The target is a YCII-related domain-containing protein from Cellulomonas, possibly just one domain of it: MSTTTTWTVLLYGDEASWKALDGPALEALDASHRTFVARCAADGHEILASEQLEYAATARVVRRSAGRPAAPTDGPFAETAEQLGGFYLVRTADGVALAQLVAEVLTEDADIRPSVDHSA

The starting binder is an antibody Fv: VH: EVQLVESGGGLVQPDGSLRLSCAVSGYDLSFGLNMNWIRQTPGKGLEWVASVKSNGATYYNPSVKGRITISRDGSKNTFYLQMNSLRAEDTAVYYCAKAIFSFYHNMFDVWGQGTLVTVSS VL: DIQLTQSPSSLSASVGDRVTITCRASKSINKYDIDRLNWYQQKPGRAPKLLIYAADKLWSGVPSRFSGSGSGTDFTLTISSLQPEDFATYYCQQGYSGLWTFGQGTKVEIK

Predicted starting complex, target first:
């Protein structure tokens, strides 16, 4: 009996590169996500939720200094080239297979981690 | 490739009801798409009517408030537009259209051929 | 809501002419350094077809004689050398806010 676990697929990319996509490249990006969704269903990976985030500059950022929260500031949170762009929340019996599918079909970098199991 | 085909248009009397269908091919709708209905009249041009997002959320133009419902049925691979209490100003060609899956744009990259709704006595 | 006003409402031009159509928004539609203006072509009896997105980016499969420019509130669609198949009505559309709106259209007639 296979036990399903919930995994979060966090998608990262260079926002400047996303802004610069031409029509054919944007169309291909859109198609890769449609293919991913279809393949998840075919392979038994149940997508529970997904969201596409606005650019990181829209974020409100709260940081701690000496254990105290500072007043919220504007994003980005990280000073890196890659920024969080979106996520999928996926229930699956095979997280390794899910990661392989992400690598095969999607073009974004991804951090794919299982949820902590809080079930009683 | 995603393709959209509208149906269900026709002649209807004022205060009547009509359900439009948008059949989707090239994608299993049970996985969601950002789908829209847009109508066109000679006098008002193109007007966005309603959306259903991939997450199921629905949005409506205030001009159709309370009279129109957008929905989807993944088992039939079809989107619907239920129109009630129809008025003469609802006479239009109705298009279904896919919005692109993109962080940064609300644009309609795939359109159906349209279906004509005529509201007349 | 954001109103889009196109100019001119119609025009006639000869094959080979450079044609310019403008679209003015009632407020800025630039969000996060992207001007959220799209252009569509509609031929008689057919659905609109996406030409330009993000003010100046050419959509897949669209001929390079089409180009877009402008920022903020003022935008332009240009056809560099008009072809017989470019007889159509052209619409701008803003993708900035959730009540999406279209310009009233500009009809291009080929002489």
């Amino acid at each position: 009996m296979s036990t399903t676990t919930t995994w979060t697929v966090l998608l990262y990319g260079d926002e400047a590169s996303w802004k610069a996509l031409d029509g054919p490249a944007l169309e291909a990006l859109d198609a890769s996500h449609r293919t991913f969704v279809a393949r998840c269903a075919a392979d038994g990976h149940e997508i529970l939720a997904s969201e596409q985030l606005e650019y990181a500059a829209t974020a409100r950022v709260v940081r701690r200094s000496a254990g105290r929260p500072a007043a919220p500031t504007d994003g980005p949170f990280a000073e890196t080239a890659e920024q969080l762009g979106g996520f999928y929340l996926v229930r699956t019996a095979d997280g390794v297979a899910l990661a392989q599918l992400v690598a095969e079909v999607l073009t974004e970098d991804a951090d794919i981690r299982p949820s902590v199991d809080h079930s009683a | 490739e995603v393709q959209l085909v509208e149906s269900g248009g026709g002649l209807v009397q004022p205060d009547g009801s009509l359900r439009l269908s948008c059949a989707v091919s090239g994608y299993d709708l049970s996985f969601g798409l950002n789908m829209n209905w847009i109508r066109q009249t000679p006098g008002k041009g193109l007007e966005w009517v309603a959306s259903v997002k991939s997450n199921g959320a629905t949005y409506y133009n205030p001009s159709v408030k309370g009279r129109i419902t957008i929905s989807r049925d993944g088992s039939k691979n079809t989107f619907y537009l239920q129109m009630n209490s129809l008025r003469a100003e609802d006479t239009a060609v109705y298009y279904c259209a896919k919005a692109i899956f993109s962080f940064y744009h609300n644009m309609f990259d795939v359109w159906g051929q349209g279906t004509l709704v005529t509201v007349s006595s | 809501d954001i109103q889009l006003t196109q100019s001119p409402s119609s025009l006639s031009a000869s094959v080979g002419d450079r044609v310019t159509i403008t679209c003015r928004a009632s407020k800025s539609i630039n969000k996060y350094d992207i001007d959220r203006l799209n252009w569509y072509q509609q031929k008689p009896g057919r659905a609109p077809k996406l030409l330009i997105y993000a003010a100046d980016k050419l959509w897949s499969g669209v001929p390079s004689r089409f180009s877009g420019s402008g920022s903020g509130t003022d935008f332009t669609l240009t056809i560099s050398s008009l072809q017989p198949e470019d007889f159509a009505t052209y619409y701008c559309q803003q993708g900035y806010s959730g009540l999406w709106t279209f310009g009233q259209g500009t009809k291009v007639e080929i002489k």

The site combines a helical stretch, including Trp18, Leu26, Glu27 and Asp30, with a strand and loop running through Gln52 and Tyr55. Binder residues are marked HC (heavy chain) or LC (light chain), and unmarked residues are the target's. Numbering is sequential along each chain, not by an antibody scheme. Every structure and binding effect here is predicted and scored by a model, not measured. Each mutant builds on the best design so far, the incumbent, and is compared with it.

What happens with HC Phe103→Gly, LC Lys57→Phe and LC Ser60→Asp?

Result: a predicted loss. Glycine makes a backbone hydrogen bond to Gln52 but gives up the ring that lay against Trp18, Gln52 and Gly85. LC Asp60 loses serine's hydrogen bond to Glu27 and brings negative charge toward that acid, while LC Phe57 adds contact with Leu21. The missing ring and the charge are both plausible causes.

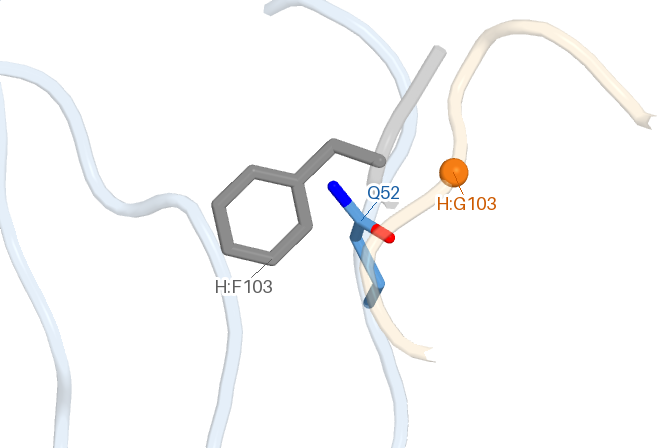
HC Phe103→Gly beside Gln52, with the old binder laid onto the new pose; close-ups show old side chains gray, new ones orange and target residues blue. Dashes in these pictures mark polar contacts in a single prediction; only those that persist from model to model count as bonds in the text.

How do HC Phe103→Thr and LC Tyr32→Arg fare?

Result: the mutant is inferior by the score. Threonine only grazes Gln52, Leu53 and Glu54, and does not reach Trp18. LC Arg32 leaves Tyr55 and Thr58 for Ala57 and a backbone hydrogen bond to Lys19, apparently too little to repay the aromatic packing removed.

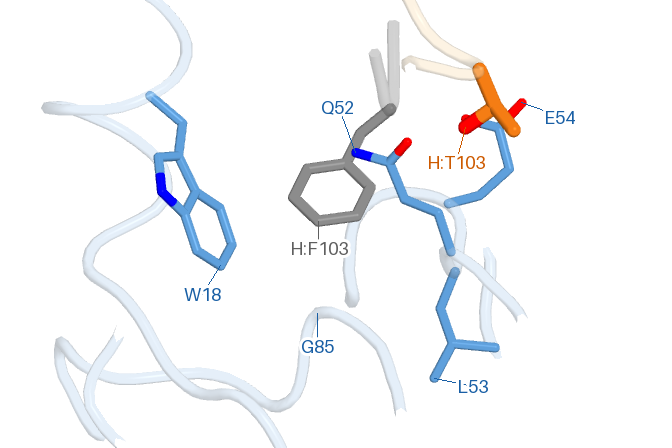
HC Phe103→Thr among Trp18, Gln52, Leu53, Glu54 and Gly85.

What about HC Ser102→Val with LC Arg36→Ile?

Result: the pair is predicted to be tolerated, with no real change, so the incumbent stays. Valine exchanges a backbone hydrogen bond to Gln52 for contact with Leu29 and Asp30, perhaps an even trade. LC Arg36 had only brushed Glu54, and with isoleucine in its place, LC Tyr32 hydrogen-bonds to that glutamate.

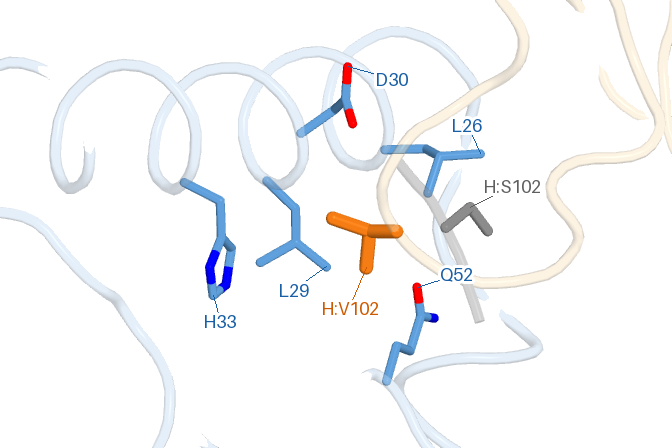
HC Ser102→Val with Leu29, Asp30 and Gln52.

What comes of HC Tyr104→Ala and LC Leu58→Phe?

Result: this is predicted to be damaging. Alanine cannot cover Trp18 and Tyr55 as tyrosine did, and new contacts nearby, including a salt bridge from LC Arg36 to Glu54, do not compensate. LC Phe58 keeps the same main-chain hydrogen bond with Gly23, making the lost tyrosine the likelier cause.

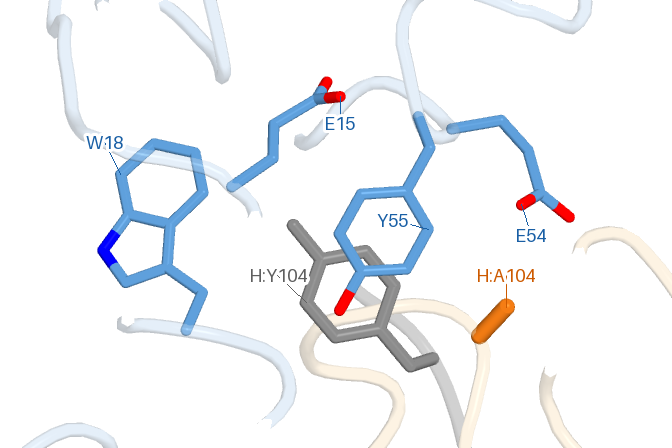
HC Tyr104→Ala near Glu15, Trp18, Glu54 and Tyr55.

How does HC Ser102→Thr with LC Tyr53→His compare?

Result: it is inferior by the score. LC Tyr53, a framework residue, hydrogen-bonds to the backbone of Leu21, Asp22 and Gly23 and rests on Gly23 and Leu26; the shorter histidine scarcely reaches them. HC Thr102 swaps the Gln52 bond for contact with Leu26. Since the valine mutant lost that bond at no net cost, suspicion falls on histidine.

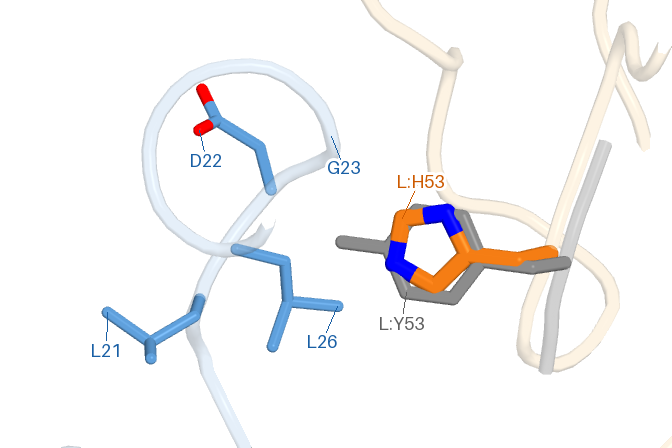
LC Tyr53→His beside Leu21, Asp22, Gly23 and Leu26.

What do HC Ser102→Gly and HC Phe103→Tyr do together?

Result: a predicted gain, and both are carried forward. Tyrosine keeps a ring against Trp18 and Gly85, reaches Leu29 and hydrogen-bonds to Glu108, a natural partner for its hydroxyl. Glycine retains the backbone bond to Gln52 and may help CDR-H3 settle, as HC Phe101 now also lies against Asp30 and Gln52. The two contributions cannot be separated.

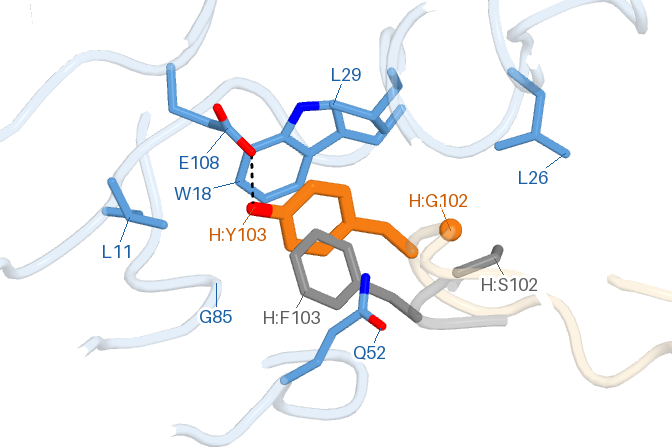
HC Phe103→Tyr and HC Ser102→Gly with Trp18, Leu29, Gln52, Gly85 and Glu108.

What follows from HC Gly32→Leu, HC Leu33→Tyr and LC Tyr32→Phe?

Result: this mutant is superior by the score and becomes the incumbent. In CDR-H1, HC Leu32 supplies a side chain that meets Ser50 and Glu51, while HC Tyr33 gives up leucine's contact with Arg34 and only skims Asp30. In CDR-L1, LC Phe32 keeps Tyr55 but leaves Thr58 for Glu15 and Lys19, its backbone hydrogen bond moving from Tyr55 to Lys19. HC His105 also bonds to the Lys19 backbone. Broader coverage may explain the gain.

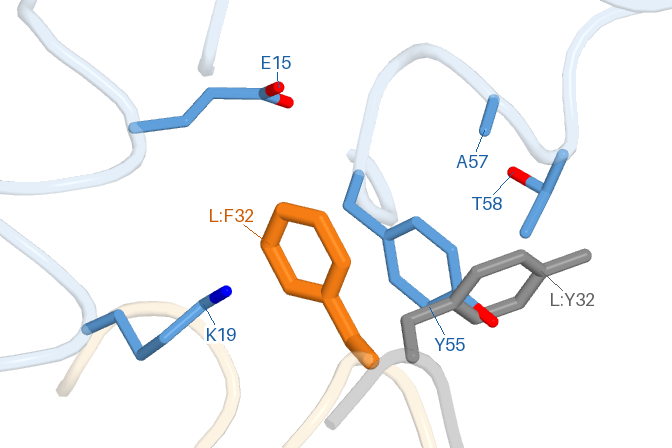
LC Tyr32→Phe among Glu15, Lys19, Tyr55 and Thr58.

And HC Lys53→Phe, HC Phe101→Ser and LC Trp59→Phe?

Result: a large predicted loss. The model cannot place this mutant reliably, so only the old contacts offer clues. HC Phe101 sat against Leu29, Asp30, His33 and Gln52, and LC Trp59 covered Gly23, Leu26 and Glu27. Shrinking both probably strips support from the helix. HC Lys53 had no consistent contact.

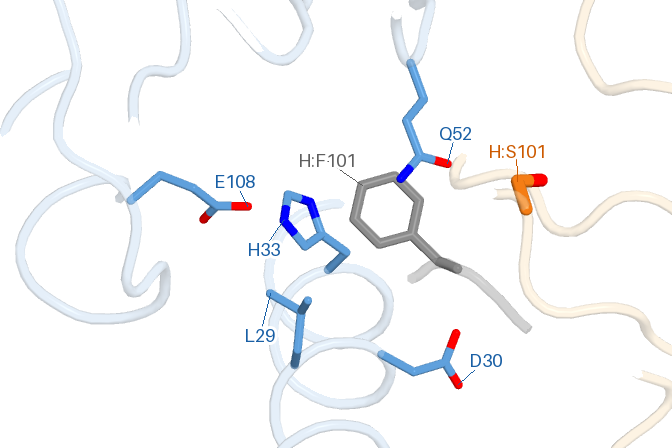
HC Phe101→Ser, laid onto the earlier design's pose, with Leu29, Asp30, His33 and Gln52.

Where do LC Asp33→Thr and LC Tyr53→Arg lead?

Result: they are predicted to be severely damaging, and the binding arrangement is uncertain. LC Asp33 had only a glancing contact with Lys19, so the tyrosine seems the greater sacrifice. Flexible, charged arginine is probably a poor substitute for a ring that holds a hydroxyl against the target's backbone.

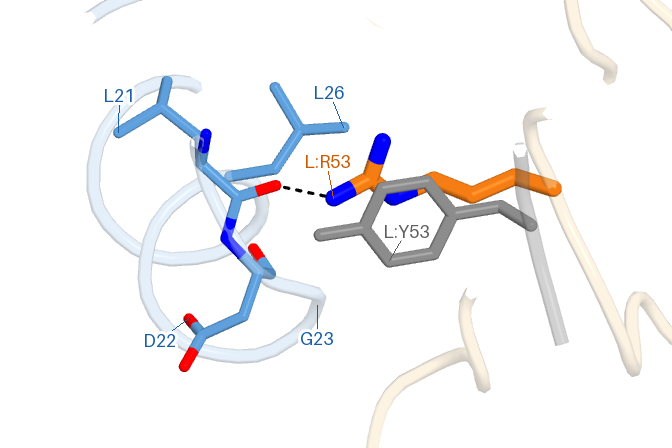
LC Tyr53→Arg with Leu21, Asp22, Gly23 and Leu26.

What is the effect of HC Met107→Phe and LC Gly95→Ser?

Result: the pair is predicted to be advantageous and joins the incumbent. Methionine hardly reached Leu26, whereas phenylalanine sets a broad hydrophobic face against it. Elsewhere, HC Leu32 gains Val37 and HC Asn55 gains Glu51. LC position 95, in CDR-L3, has no lasting target contact before or after, so any contribution is presumably indirect.

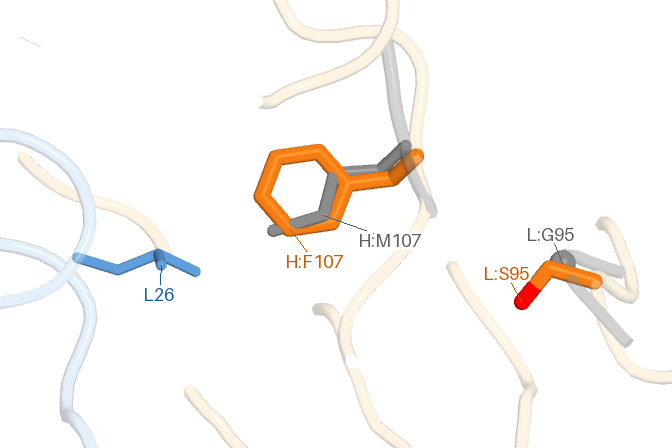
HC Met107→Phe and LC Gly95→Ser, shown with Leu26.

How about HC Phe31→Leu with HC Leu32→Arg?

Result: by the score, the mutant is inferior. HC Leu31 lacks the phenylalanine's packing against Ile47 and its backbone bond to Ser50. Arginine keeps His33 and Val37 and hydrogen-bonds to Tyr88, but leaves Arg34. HC Tyr33 also loses packing with Asp30, and HC Ile100 with Leu26, suggesting a wider loosening that outweighs the new bond.

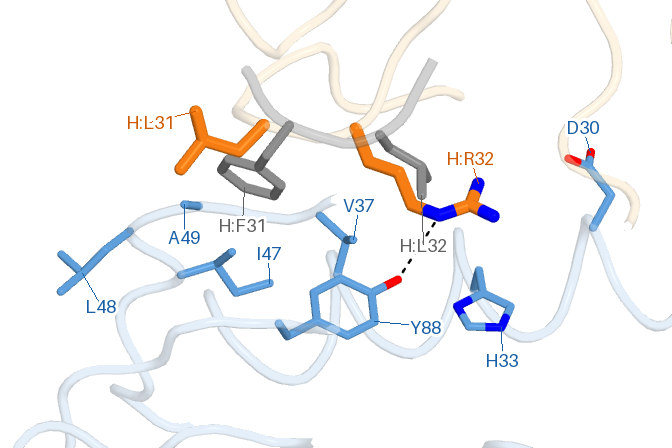
HC Leu32→Arg and HC Phe31→Leu among His33, Val37, Ile47 and Tyr88.

What happens with HC Tyr103→Ser, LC Phe32→Ile and LC Leu58→Ile?

Result: a predicted loss. Serine stays against Gln52 and bonds to the Leu53 backbone, but abandons Trp18, Leu29, Gly85 and Glu108. LC Ile32 retains Lys19 and Tyr55 and adds Thr58, while LC position 58 remains marginal. The vacated pocket is the likeliest explanation, although HC His105 also loses its bond to Lys19.

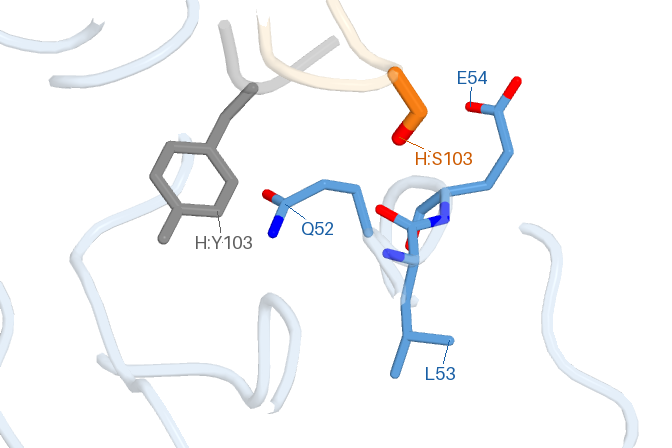
HC Tyr103→Ser near Gln52, Leu53 and Glu54, with the old binder laid onto the new pose.

How do LC Ile34→Leu and LC Ser60→Phe fare?

Result: the score is essentially level, and neither is kept. Leucine meets Lys19 just as isoleucine did. Phenylalanine gives up the hydrogen bond to Glu27 but lies across both Pro24 and Glu27, and HC His105 gains contacts with Trp18 and Lys19. Serine's bond thus appears replaceable.

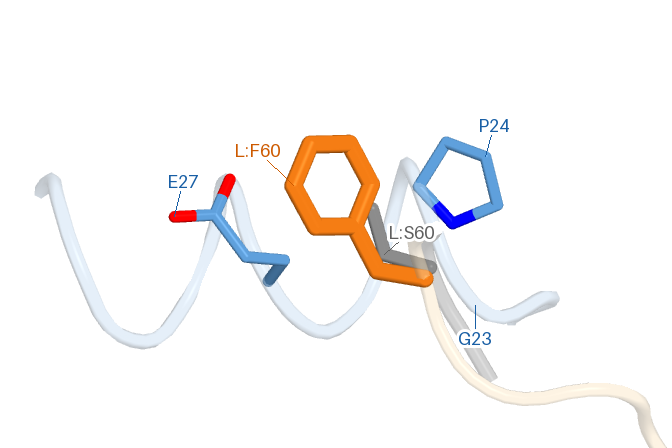
LC Ser60→Phe beside Gly23, Pro24 and Glu27.

What comes of HC Tyr104→Asp, LC Phe32→Trp and LC Tyr53→Val?

Result: the mutant is far inferior by the score. Aspartate keeps Tyr55 but loses Trp18 and the hydrogen bond to Glu15, which its charge may repel. Valine has no hydroxyl for the backbone of Leu21 through Gly23. LC Trp32 adds Ala57 and Thr58, and LC Lys57 finds new bonds to the target's backbone, but these apparently cannot replace the tyrosines.

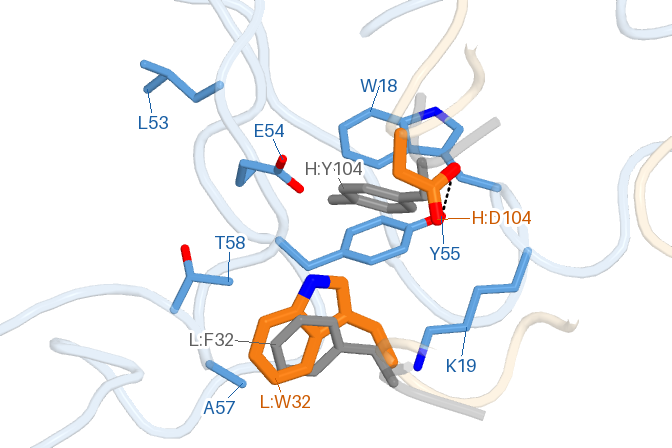
HC Tyr104→Asp and LC Phe32→Trp with Trp18, Lys19, Tyr55, Ala57 and Thr58.

What do HC Asn55→Arg and LC Ser60→Gly do?

Result: a steep predicted loss. In CDR-H2, asparagine hydrogen-bonded to Glu51; arginine, despite its complementary charge, hardly meets it. Glycine drops both the bond and the packing with Glu27, where phenylalanine had kept the packing. CDR-H1 also loses contacts with Ser50, Arg34 and Asp30, so the damage may extend beyond the mutated positions.

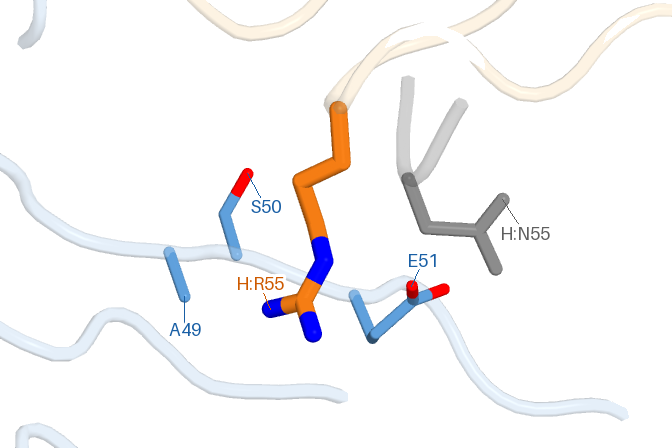
HC Asn55→Arg near Ala49, Ser50 and Glu51.

The best design carries HC Gly32→Leu, HC Leu33→Tyr, HC Ser102→Gly, HC Phe103→Tyr, HC Met107→Phe, LC Tyr32→Phe and LC Gly95→Ser. It is far superior to the start by the score, and its interface is predicted with confidence.

Its sequence is: VH: EVQLVESGGGLVQPDGSLRLSCAVSGYDLSFLYNMNWIRQTPGKGLEWVASVKSNGATYYNPSVKGRITISRDGSKNTFYLQMNSLRAEDTAVYYCAKAIFGYYHNFFDVWGQGTLVTVSS VL: DIQLTQSPSSLSASVGDRVTITCRASKSINKFDIDRLNWYQQKPGRAPKLLIYAADKLWSGVPSRFSGSGSGTDFTLTISSLQPEDFATYYCQQSYSGLWTFGQGTKVEIK

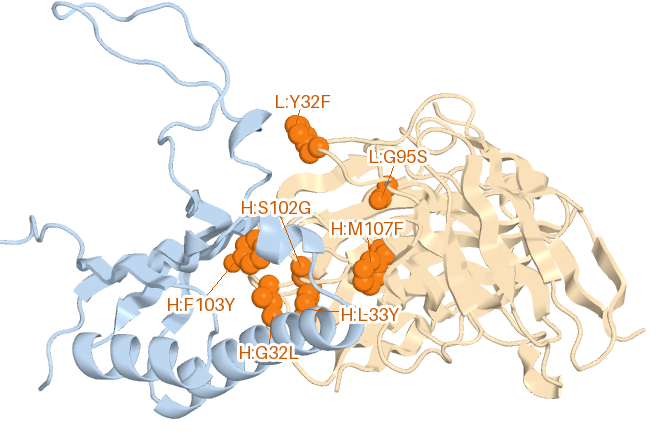
The whole final complex, with the target pale blue, the binder pale orange and side chains that differ from the start as orange spheres.

Because mutations came in groups, preferences at single positions are inferences. The predictions favor an aromatic CDR-H3: HC Phe101 against Asp30, His33 and Gln52, HC Phe107 on Leu26, and HC Tyr103 and HC Tyr104 touching Trp18 while hydrogen-bonding to Glu108 and Glu15, respectively. Glycine suits HC position 102 among these rings. Alongside, they favor LC Tyr53 on the backbone of Leu21 through Gly23, and the broad ring of LC Trp59 over the helix.

Around that core, they favor hydrophobic side chains at HC positions 31 and 32 and LC position 32, with HC Tyr33, which bonds to Asp30 and Arg34 in the final model. HC Asn55 provides a short polar partner for Glu51, and LC position 60 does best with an uncharged side chain that reaches Glu27. They argue against shrinking the central aromatics, replacing LC Tyr53, placing acids near Glu15 or Glu27, and trading a fitted contact for arginine on the strength of charge alone.